Client: The target is a PPOX class F420-dependent oxidoreductase from Chloroflexota.

Target sequence: MPLPLPEAARALLNKPAAHALVVTTNKDGSPHATLVWVEERDGAVTFNTATGRRKWFNMRRNPHILVSVQDPDAPRTYAVFEGDAVMSEEGANDQINRLSKKYTGRESYGGFNDRERRVSVRLDLSRITGMGPWIVK

Starting nanobody, numbered sequentially: QVQLVESGGGLVQAGGSLRLSCAASGSIDSVNYMGWYRQAPGKERELVAAINRSSDTTYYADSVKGRFTISRDNAKNTVYLQMNSLKPEDTAVYYCAAINALIPKRYWGQGTQVTVSS

Computed backbone of the complex, before any changes:
């Protein structure tokens, strides 16, 4: 069963300026890191990507990922969320619009196109590391 | 440039209430949140509450949930922080902030002292 998010981690994820670095594994085993918008939703770390992106292929092959979030108000404080990515196209357009509002203020995401479909990613959390109040026993 | 003018700080007894106001002016198109940080003596500045300028989205620090309410009046480019059930640990300088969440960048007011006596 996934670990629940501590309340402090939920607060971090919901900060207006919090960004996530998502680390996935390439086919050759090397790491791939990208910066994404992030939110807490229904007690989980979530973010959005699209079909055809490197991280999308990587997570299809190996869903075990890291999602790292530095506290934008305390630079030495950060959380690393580790777990298995659960991808879904259902609700992904609604999610990227919500993230667009959070980070840009625009009601609609400006990057929709016909070559890709949006993908929502929820993390089935297995471990939290880092430095901050989300580190419990 | 973004200018922020705070008001409403002061001394209050524990259990009391205060309302902070912050009026924004200048080039505010680049900011998508307004909110309040606080800094207590010997502590780092922490985000207390923030409100999105165009939606219902709010943020509250855990320590103030249920006691503080942020609201806005877009016609006046003003945000308010209603602080109820105040505790001595809420004592701090409160800074209004305008936030661009994307770049990120913050603009700061001069701060207003809130002191909660026991």
């Amino acid at each position: 069963m996934p670990l629940p998010l501590p309340e402090a981690a939920r607060a971090l994820l919901n900060k207006p300026a919090a960004h996530a670095l998502v680390v996935t594994t390439n086919k050759d085993g090397s790491p791939h890191a990208t910066l994404v918008w992030v939110e807490e939703r229904d007690g989980a770390v979530t973010f959005n990507t699209a079909t055809g992106r490197r991280k999308w292929f990587n997570m299809r092959r190996n869903p075990h990922i890291l999602v790292s979030v530095q506290d934008p108000d305390a630079p030495r404080t950060y959380a690393v969320f580790e777990g298995d990515a659960v991808m879904s196209e259902e609700g992904a357009n609604d999610q990227i619009n919500r993230l667009s509002k959070k980070y840009t203020g625009r009601e609609s995401y400006g990057g929709f196109n016909d070559r890709e479909r949006r993908v929502s990613v929820r993390l089935d959390l297995s471990r939290i590391t880092g430095m901050g109040p989300w580190i419990v026993k | 440039q973004v200018q922020l003018v705070e008001s409403g700080g002061g001394l209050v007894q524990a259990g009391g209430s205060l309302r902070l106001s912050c009026a924004a002016s200048g080039s505010i198109d680049s900011v998508n949140y307004m909110g309040w940080y606080r800094q207590a003596p010997g502590k780092e500045r922490e985000l207390v509450a923030a409100i999105n300028r165009s939606s219902d989205t709010t943020y509250y620090a855990d320590s103030v949930k249920g006691r503080f309410t942020i609201s806005r009046d877009n016609a006046k480019n003003t945000v308010y922080l209603q602080m109820n059930s105040l505790k001595p640990e809420d004592t701090a300088v409160y800074y209004c902030a305008a936030i661009n969440a994307l770049i990120p960048k913050r603009y700061w007011g001069q701060g207003t002292q809130v002191t909660v006596s026991s």

Consultant: All structures and outcomes here are model predictions, untested by experiment.

Client: In the binder, Asn32 hydrogen-bonds to the backbone of target Lys102 and Tyr103, while Tyr59 rests on target Ala11, Asn14 and Lys15. With Asn32Asp and Tyr59Phe, is binding tighter, looser or the same?

Consultant: Far looser, by prediction, with no reliable pose. Aspartate cannot donate side-chain hydrogen bonds and phenylalanine lacks the hydroxyl, so either could be responsible.

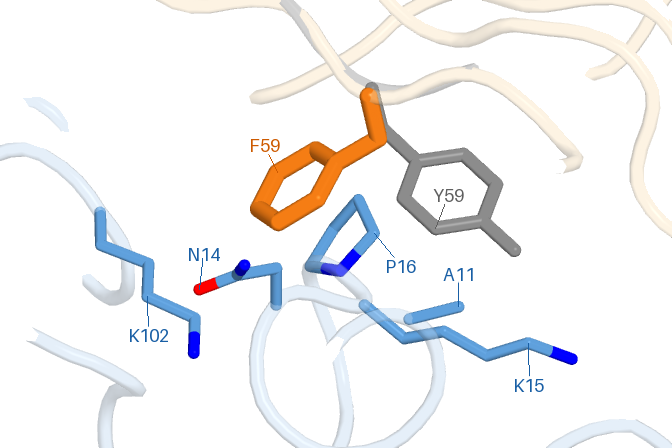
Tyr59Phe overlaid on the parent near target Ala11, Asn14 and Lys15, with the old side chain gray, the new orange and target residues blue. Each close-up shows one of several predicted models, with close polar atoms joined by dashes; a bond that most other predictions lack is treated as absent in the text.

Client: Binder Ala50 grazes target Pro16. Does Ala50Val, with Tyr59Ala at that same tyrosine, hold the target more tightly?

Consultant: Seemingly not; its predicted grip loosens greatly and its placement is uncertain. Losing the ring may strip away packing, or valine may crowd the proline.

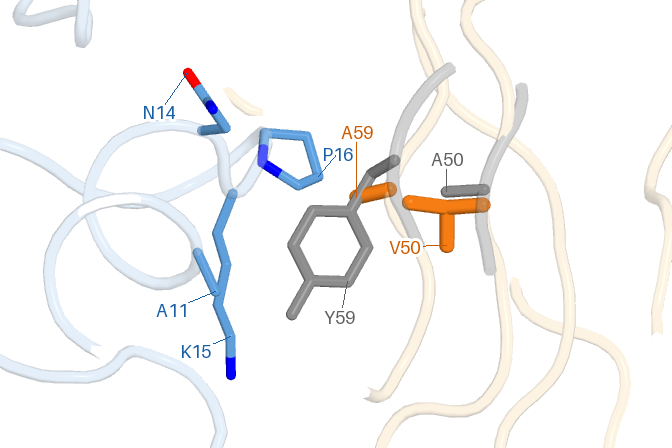
Tyr59Ala and Ala50Val near target Ala11, Asn14, Lys15 and Pro16.

Client: Binder Leu102 touches target Trp37 and pairs backbones with target Tyr103. Binder Arg106 salt-bridges target Asp73 and hydrogen-bonds to target Pro72's backbone. Is binding gained or reduced with Leu102Glu and Arg106Lys?

Consultant: Sharply reduced in the model, without a dependable pose. Lysine keeps the charge but may not reach both partners; this design cannot separate the swaps.

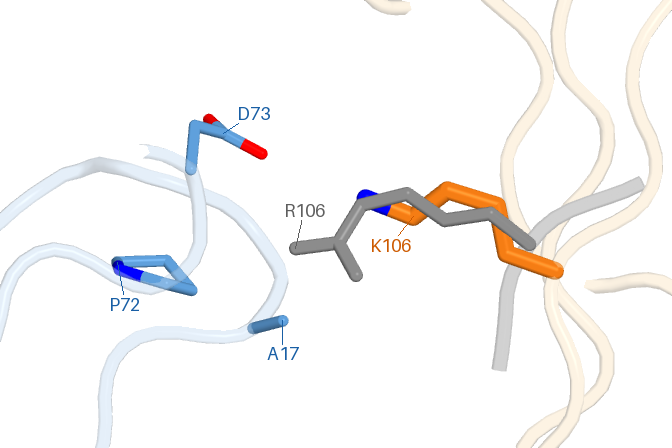
Arg106Lys overlaid on the parent near target Pro72 and Asp73.

Client: Binder Thr57, in CDR2, has no steady target contact. Characterise the outcome of Thr57Leu.

Consultant: Improved predicted binding, making this the parent. Leucine lies against target Lys101 and Lys102, probably because their long hydrocarbon stems suit a nonpolar partner with more reach.

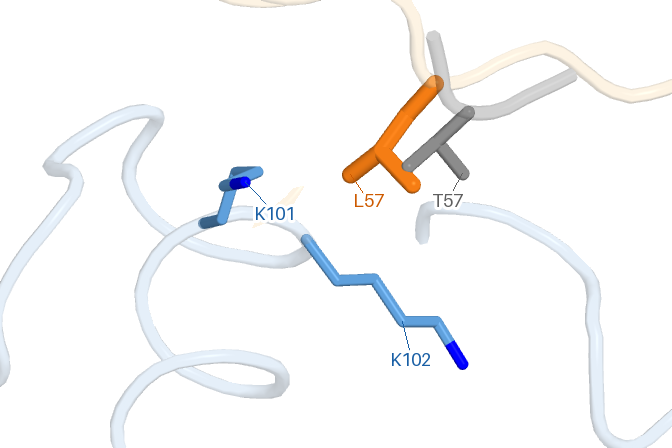
Thr57Leu beside target Lys101 and Lys102.

Client: Binder Tyr33 sits on target Pro16, and binder Ser55 on target Lys101. Your verdict on Tyr33Ser with Ser55Ala?

Consultant: Much looser, the model says, and no convincing pose emerges. Aromatic rings stack well on proline, so losing one is plausibly costly, though Ser55Ala may contribute.

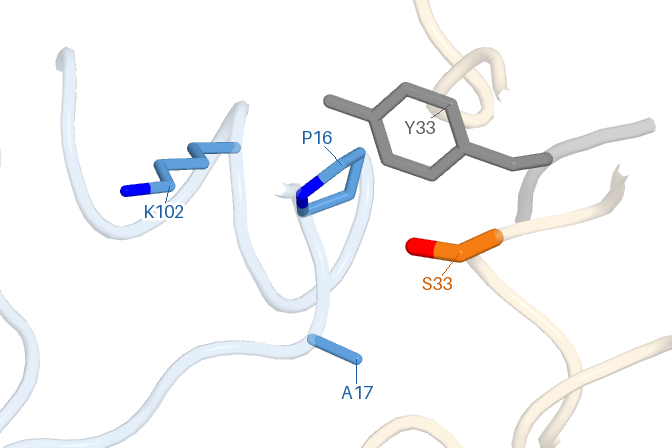
Tyr33Ser near target Pro16, Ala17 and Lys102.

Client: In CDR3, Ala101 touches target Pro16 and Tyr103, and Pro104 touches target Ala17. Does Ala101Ser with Pro104Val hold on more tightly?

Consultant: Seemingly yes, by prediction, and it becomes the parent. Serine hydrogen-bonds to target Pro16's backbone, while valine keeps the Ala17 contact. Binder Tyr33 gains target Lys102, and binder Leu102 loses target Thr104. The new bond or a freer loop might explain the gain.

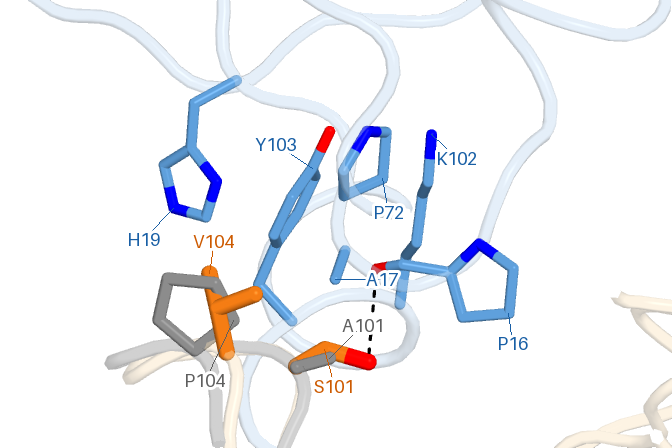
Ala101Ser and Pro104Val near target Pro16, Ala17 and Tyr103.

Client: Binder Ser101 now bonds to target Pro16 and touches target Tyr103. Is binding gained or reduced with Ser101Glu?

Consultant: Heavily reduced in the prediction, with no trustworthy pose. The space there probably cannot take a longer, charged side chain.

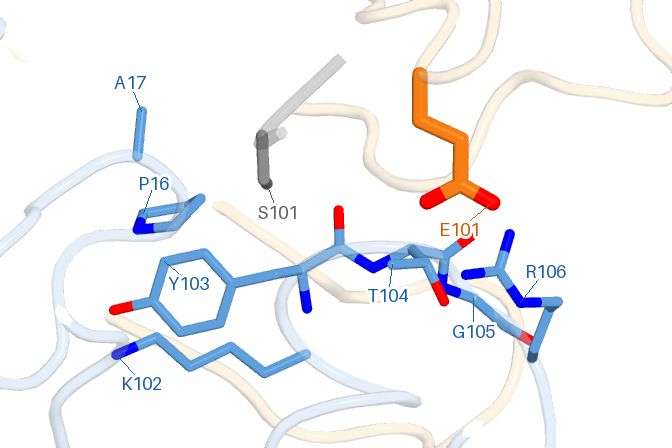
Ser101Glu overlaid on the parent near target Pro16, Ala17 and Tyr103.

Client: How would you characterise Ser101Ala with Arg106Tyr, replacing that serine and the arginine holding target Pro72 and Asp73?

Consultant: Impaired predicted binding. Alanine touches target Pro16 and Tyr103 without the hydrogen bond, and tyrosine offers only a hydrogen bond to Asp73. Binder Leu47 and Tyr59 also leave Pro16. Either the lost serine bond or the lost salt bridge could matter.

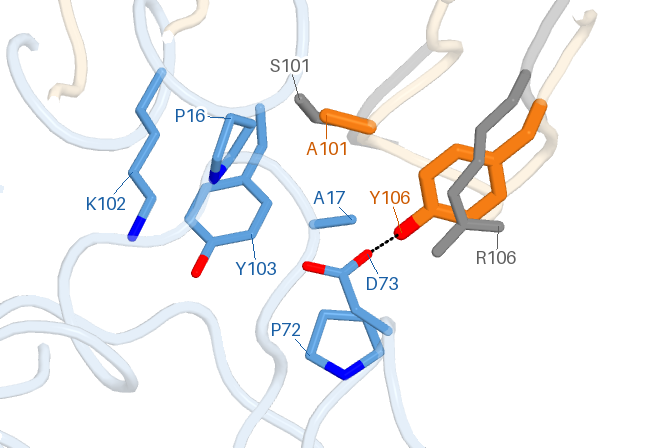
Ser101Ala and Arg106Tyr near target Pro16, Pro72, Asp73 and Tyr103.

Client: Binder Asn52 hydrogen-bonds to target Lys101's backbone. Is Asn52Arg tighter, looser or the same?

Consultant: Far looser, as computed. Arginine bonds to the backbone of target Lys101 and Gly105, but brings positive charge close to that lysine. Binder Ser101 gains contacts, while binder Asn32 and Tyr33 lose their hold on target Lys102. Repulsion and bulk likely outweigh the extra bonds.

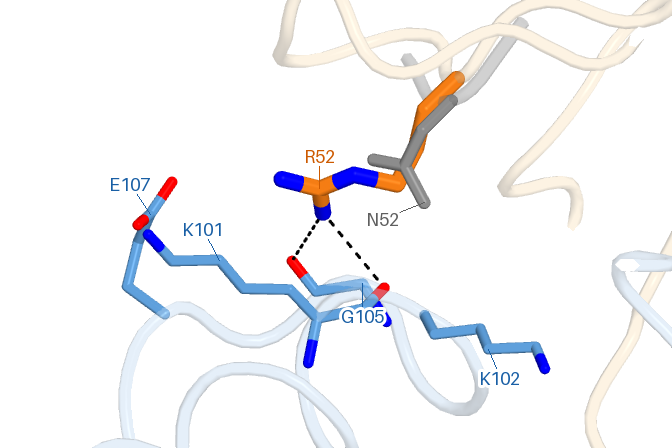
Asn52Arg near target Lys101, Lys102 and Gly105.

Client: Does Ser101Ile, at the serine between target Pro16 and Tyr103, grip more tightly?

Consultant: Seemingly not; the modelled grip weakens drastically and the pose is unresolved. Isoleucine is uncharged, so size looks like a problem in itself.

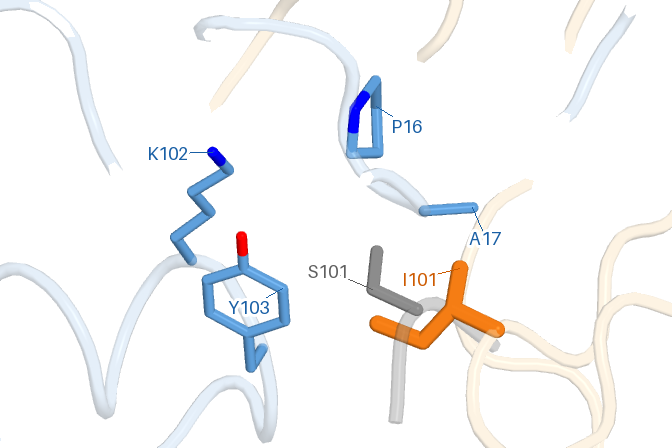
Ser101Ile near target Pro16, Ala17 and Tyr103.

Client: Binder Leu57 leans on target Lys102, and binder Arg106 pairs with target Asp73. Is binding gained or reduced with Leu57Asp and Arg106Phe?

Consultant: Greatly reduced, by prediction, with no settled pose. Aspartate may cover the lysine's stem poorly despite its opposite charge, and phenylalanine cannot form a salt bridge.

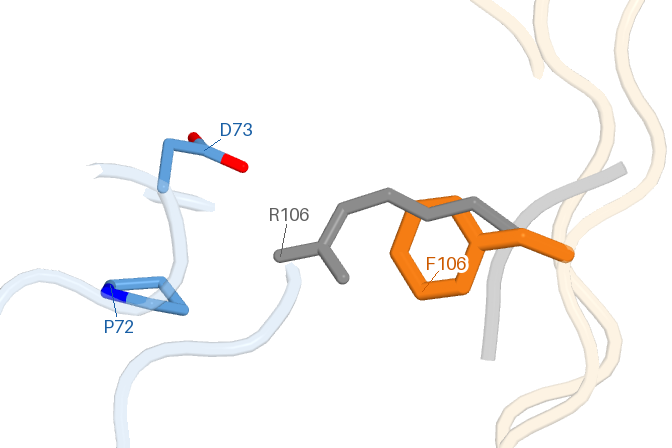
Arg106Phe overlaid on the parent near target Pro72 and Asp73.

Client: Characterise Ser101Phe, which puts a ring where serine meets target Pro16 and Tyr103.

Consultant: Severely impaired predicted binding, and the model cannot place it reliably. The ring probably has no room, consistent with glutamate and isoleucine.

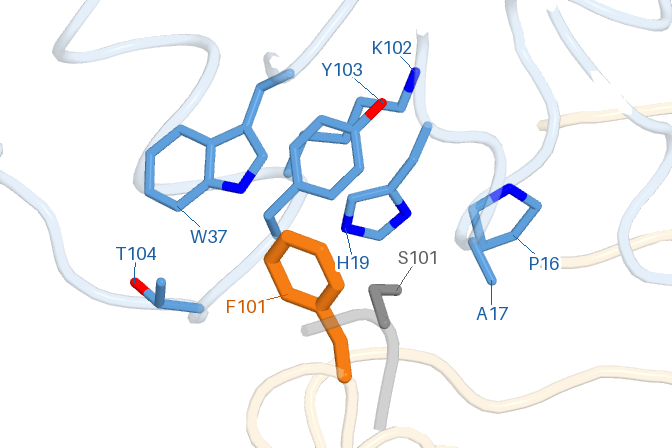
Ser101Phe overlaid on the parent near target Pro16, Trp37 and Tyr103.

Client: Binder Leu102 still touches target Trp37 and pairs backbones with target Tyr103. Your verdict on Leu102Glu alone?

Consultant: About the same in the model, so the parent stays. The Trp37 contact goes but the backbone bond survives, suggesting that bond matters more. This casts suspicion on Arg106Lys in the earlier pair, although the parent differed.

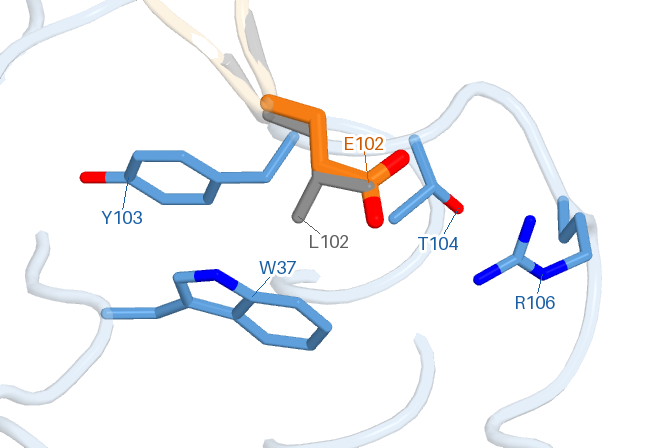
Leu102Glu near target Trp37 and Tyr103.

Client: Binder Asn32 bonds to target Lys102's backbone and touches target Thr104, while binder Leu57 covers Lys102. Does Asn32Gly with Leu57Gly hold more tightly?

Consultant: Seemingly not; the predicted grip is far weaker. Gly32 only brushes target Gly105, Gly57 has no steady contact, and binder Leu47 and Tyr59 lose target Pro16. Removing both side chains presumably leaves too little touching the target.

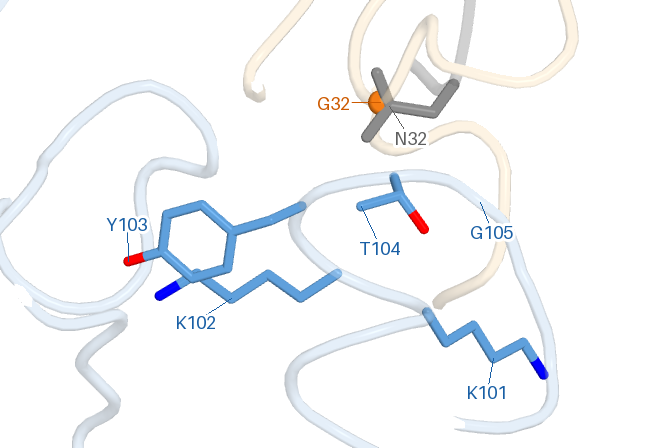
Asn32Gly near target Lys102, Thr104 and Gly105.

Client: Is binding gained or reduced with Ser101Ile and Arg106Leu, at the binder's links to target Pro16 and Asp73?

Consultant: Steeply reduced, as modelled, with no credible pose. Ser101Ile alone does that, so this says little about leucine.

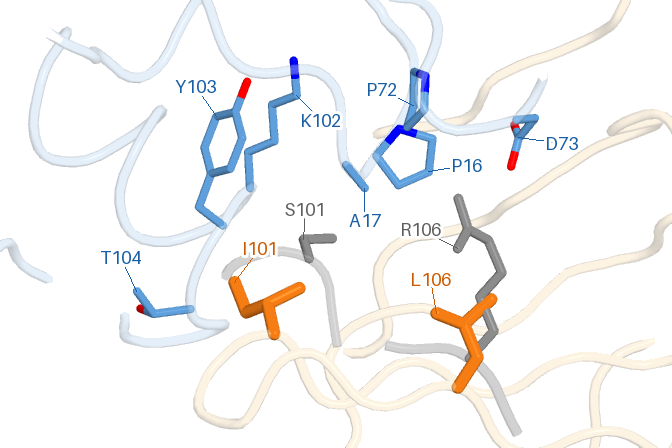
Ser101Ile and Arg106Leu overlaid on the parent near target Pro16, Asp73 and Tyr103.

Client: Characterise Asn52Ile with Arg106Lys, where the old residues bond to target Lys101 and to target Pro72 and Asp73, respectively.

Consultant: Strongly impaired predicted binding, with the pose in doubt. Isoleucine's side chain cannot hydrogen-bond, and lysine lacks arginine's broad bonding tip; either may be to blame.

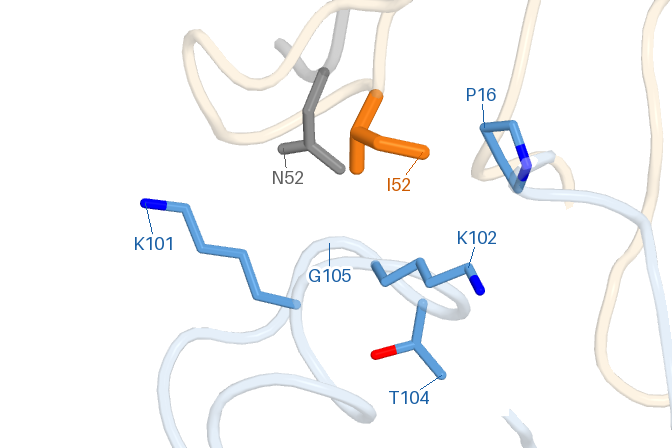
Asn52Ile near target Lys101, Lys102 and Gly105.

Client: Binder Leu57 contacts target Lys102, and binder Leu102 contacts target Trp37 and Tyr103. Is Leu57Gln with Leu102Val tighter, looser or the same?

Consultant: Much looser, by prediction. Glutamine touches target Lys101 and Lys102 and bonds to the latter's backbone. Valine moves to target Thr104, losing Trp37 and the Tyr103 backbone pairing, and neighbouring contacts shift. Branching near the backbone may disturb the loop, but neither swap is isolated.

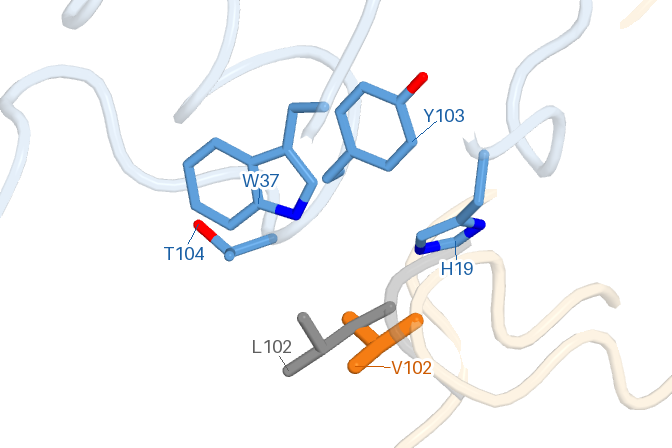
Leu102Val near target Trp37, Tyr103 and Thr104.

Client: Binder Asn32 meets target Lys102 and Thr104, and binder Tyr33 rests on target Pro16 and Lys102. Does Asn32Gln with Tyr33Trp hold more tightly?

Consultant: Seemingly yes; predicted binding improves, and both swaps are kept. Glutamine gives up the Lys102 bond and lies against target Tyr103 and Thr104. Tryptophan retains both contacts and bonds to Lys102's backbone. Binder Ser55 and Ser101 gain packing, though Ser101 loses its Pro16 bond. The larger ring may supply packing and bonding together, but credit belongs to the pair.

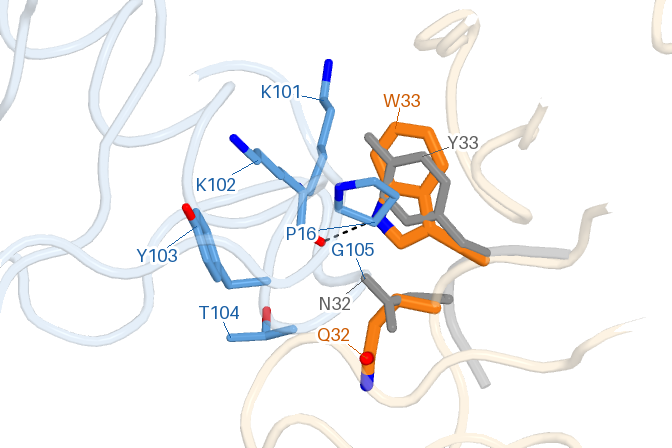
Asn32Gln and Tyr33Trp near target Pro16, Lys102, Tyr103 and Thr104.

Client: Which design is best overall?

Consultant: That one, carrying Asn32Gln, Tyr33Trp, Thr57Leu, Ala101Ser and Pro104Val. It is predicted to bind far better than the start, with a confidently modelled interface.

Final sequence: QVQLVESGGGLVQAGGSLRLSCAASGSIDSVQWMGWYRQAPGKERELVAAINRSSDLTYYADSVKGRFTISRDNAKNTVYLQMNSLKPEDTAVYYCAAINSLIVKRYWGQGTQVTVSS

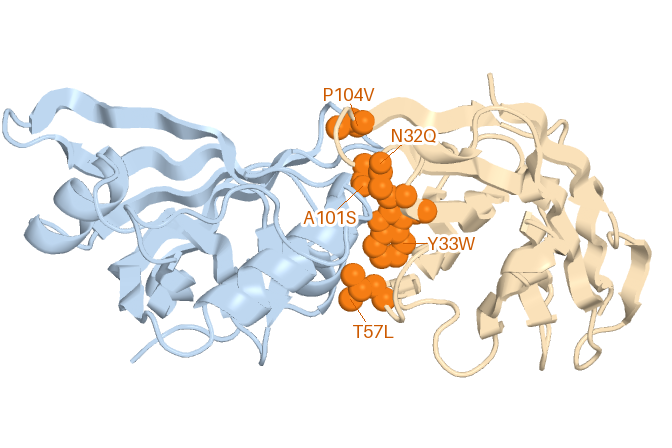
The final complex, with the target pale blue, the binder pale orange and changed side chains as orange spheres.

Client: What does this target want from a binder?

Consultant: The predictions favor covering target Pro16 and the stretch from Lys101 to Gly105 with packing and backbone hydrogen bonds. On the binder, that means an aromatic at 33, leucine at 57 against the lysine stems, asparagine at 52 and a small residue at 101. The best design also has Gln32, Tyr59 and Val104, though their separate contributions are unknown.

Binder Arg106 looks worth keeping for target Pro72 and Asp73: every design replacing it fares worse, albeit always with another swap. Binder position 102 tolerates glutamate, apparently while its backbone still pairs with target Tyr103. The predictions argue against bulk at binder 101, arginine at 52 beside target Lys101, and combinations that strip side chains from 32, 33, 57 or 59.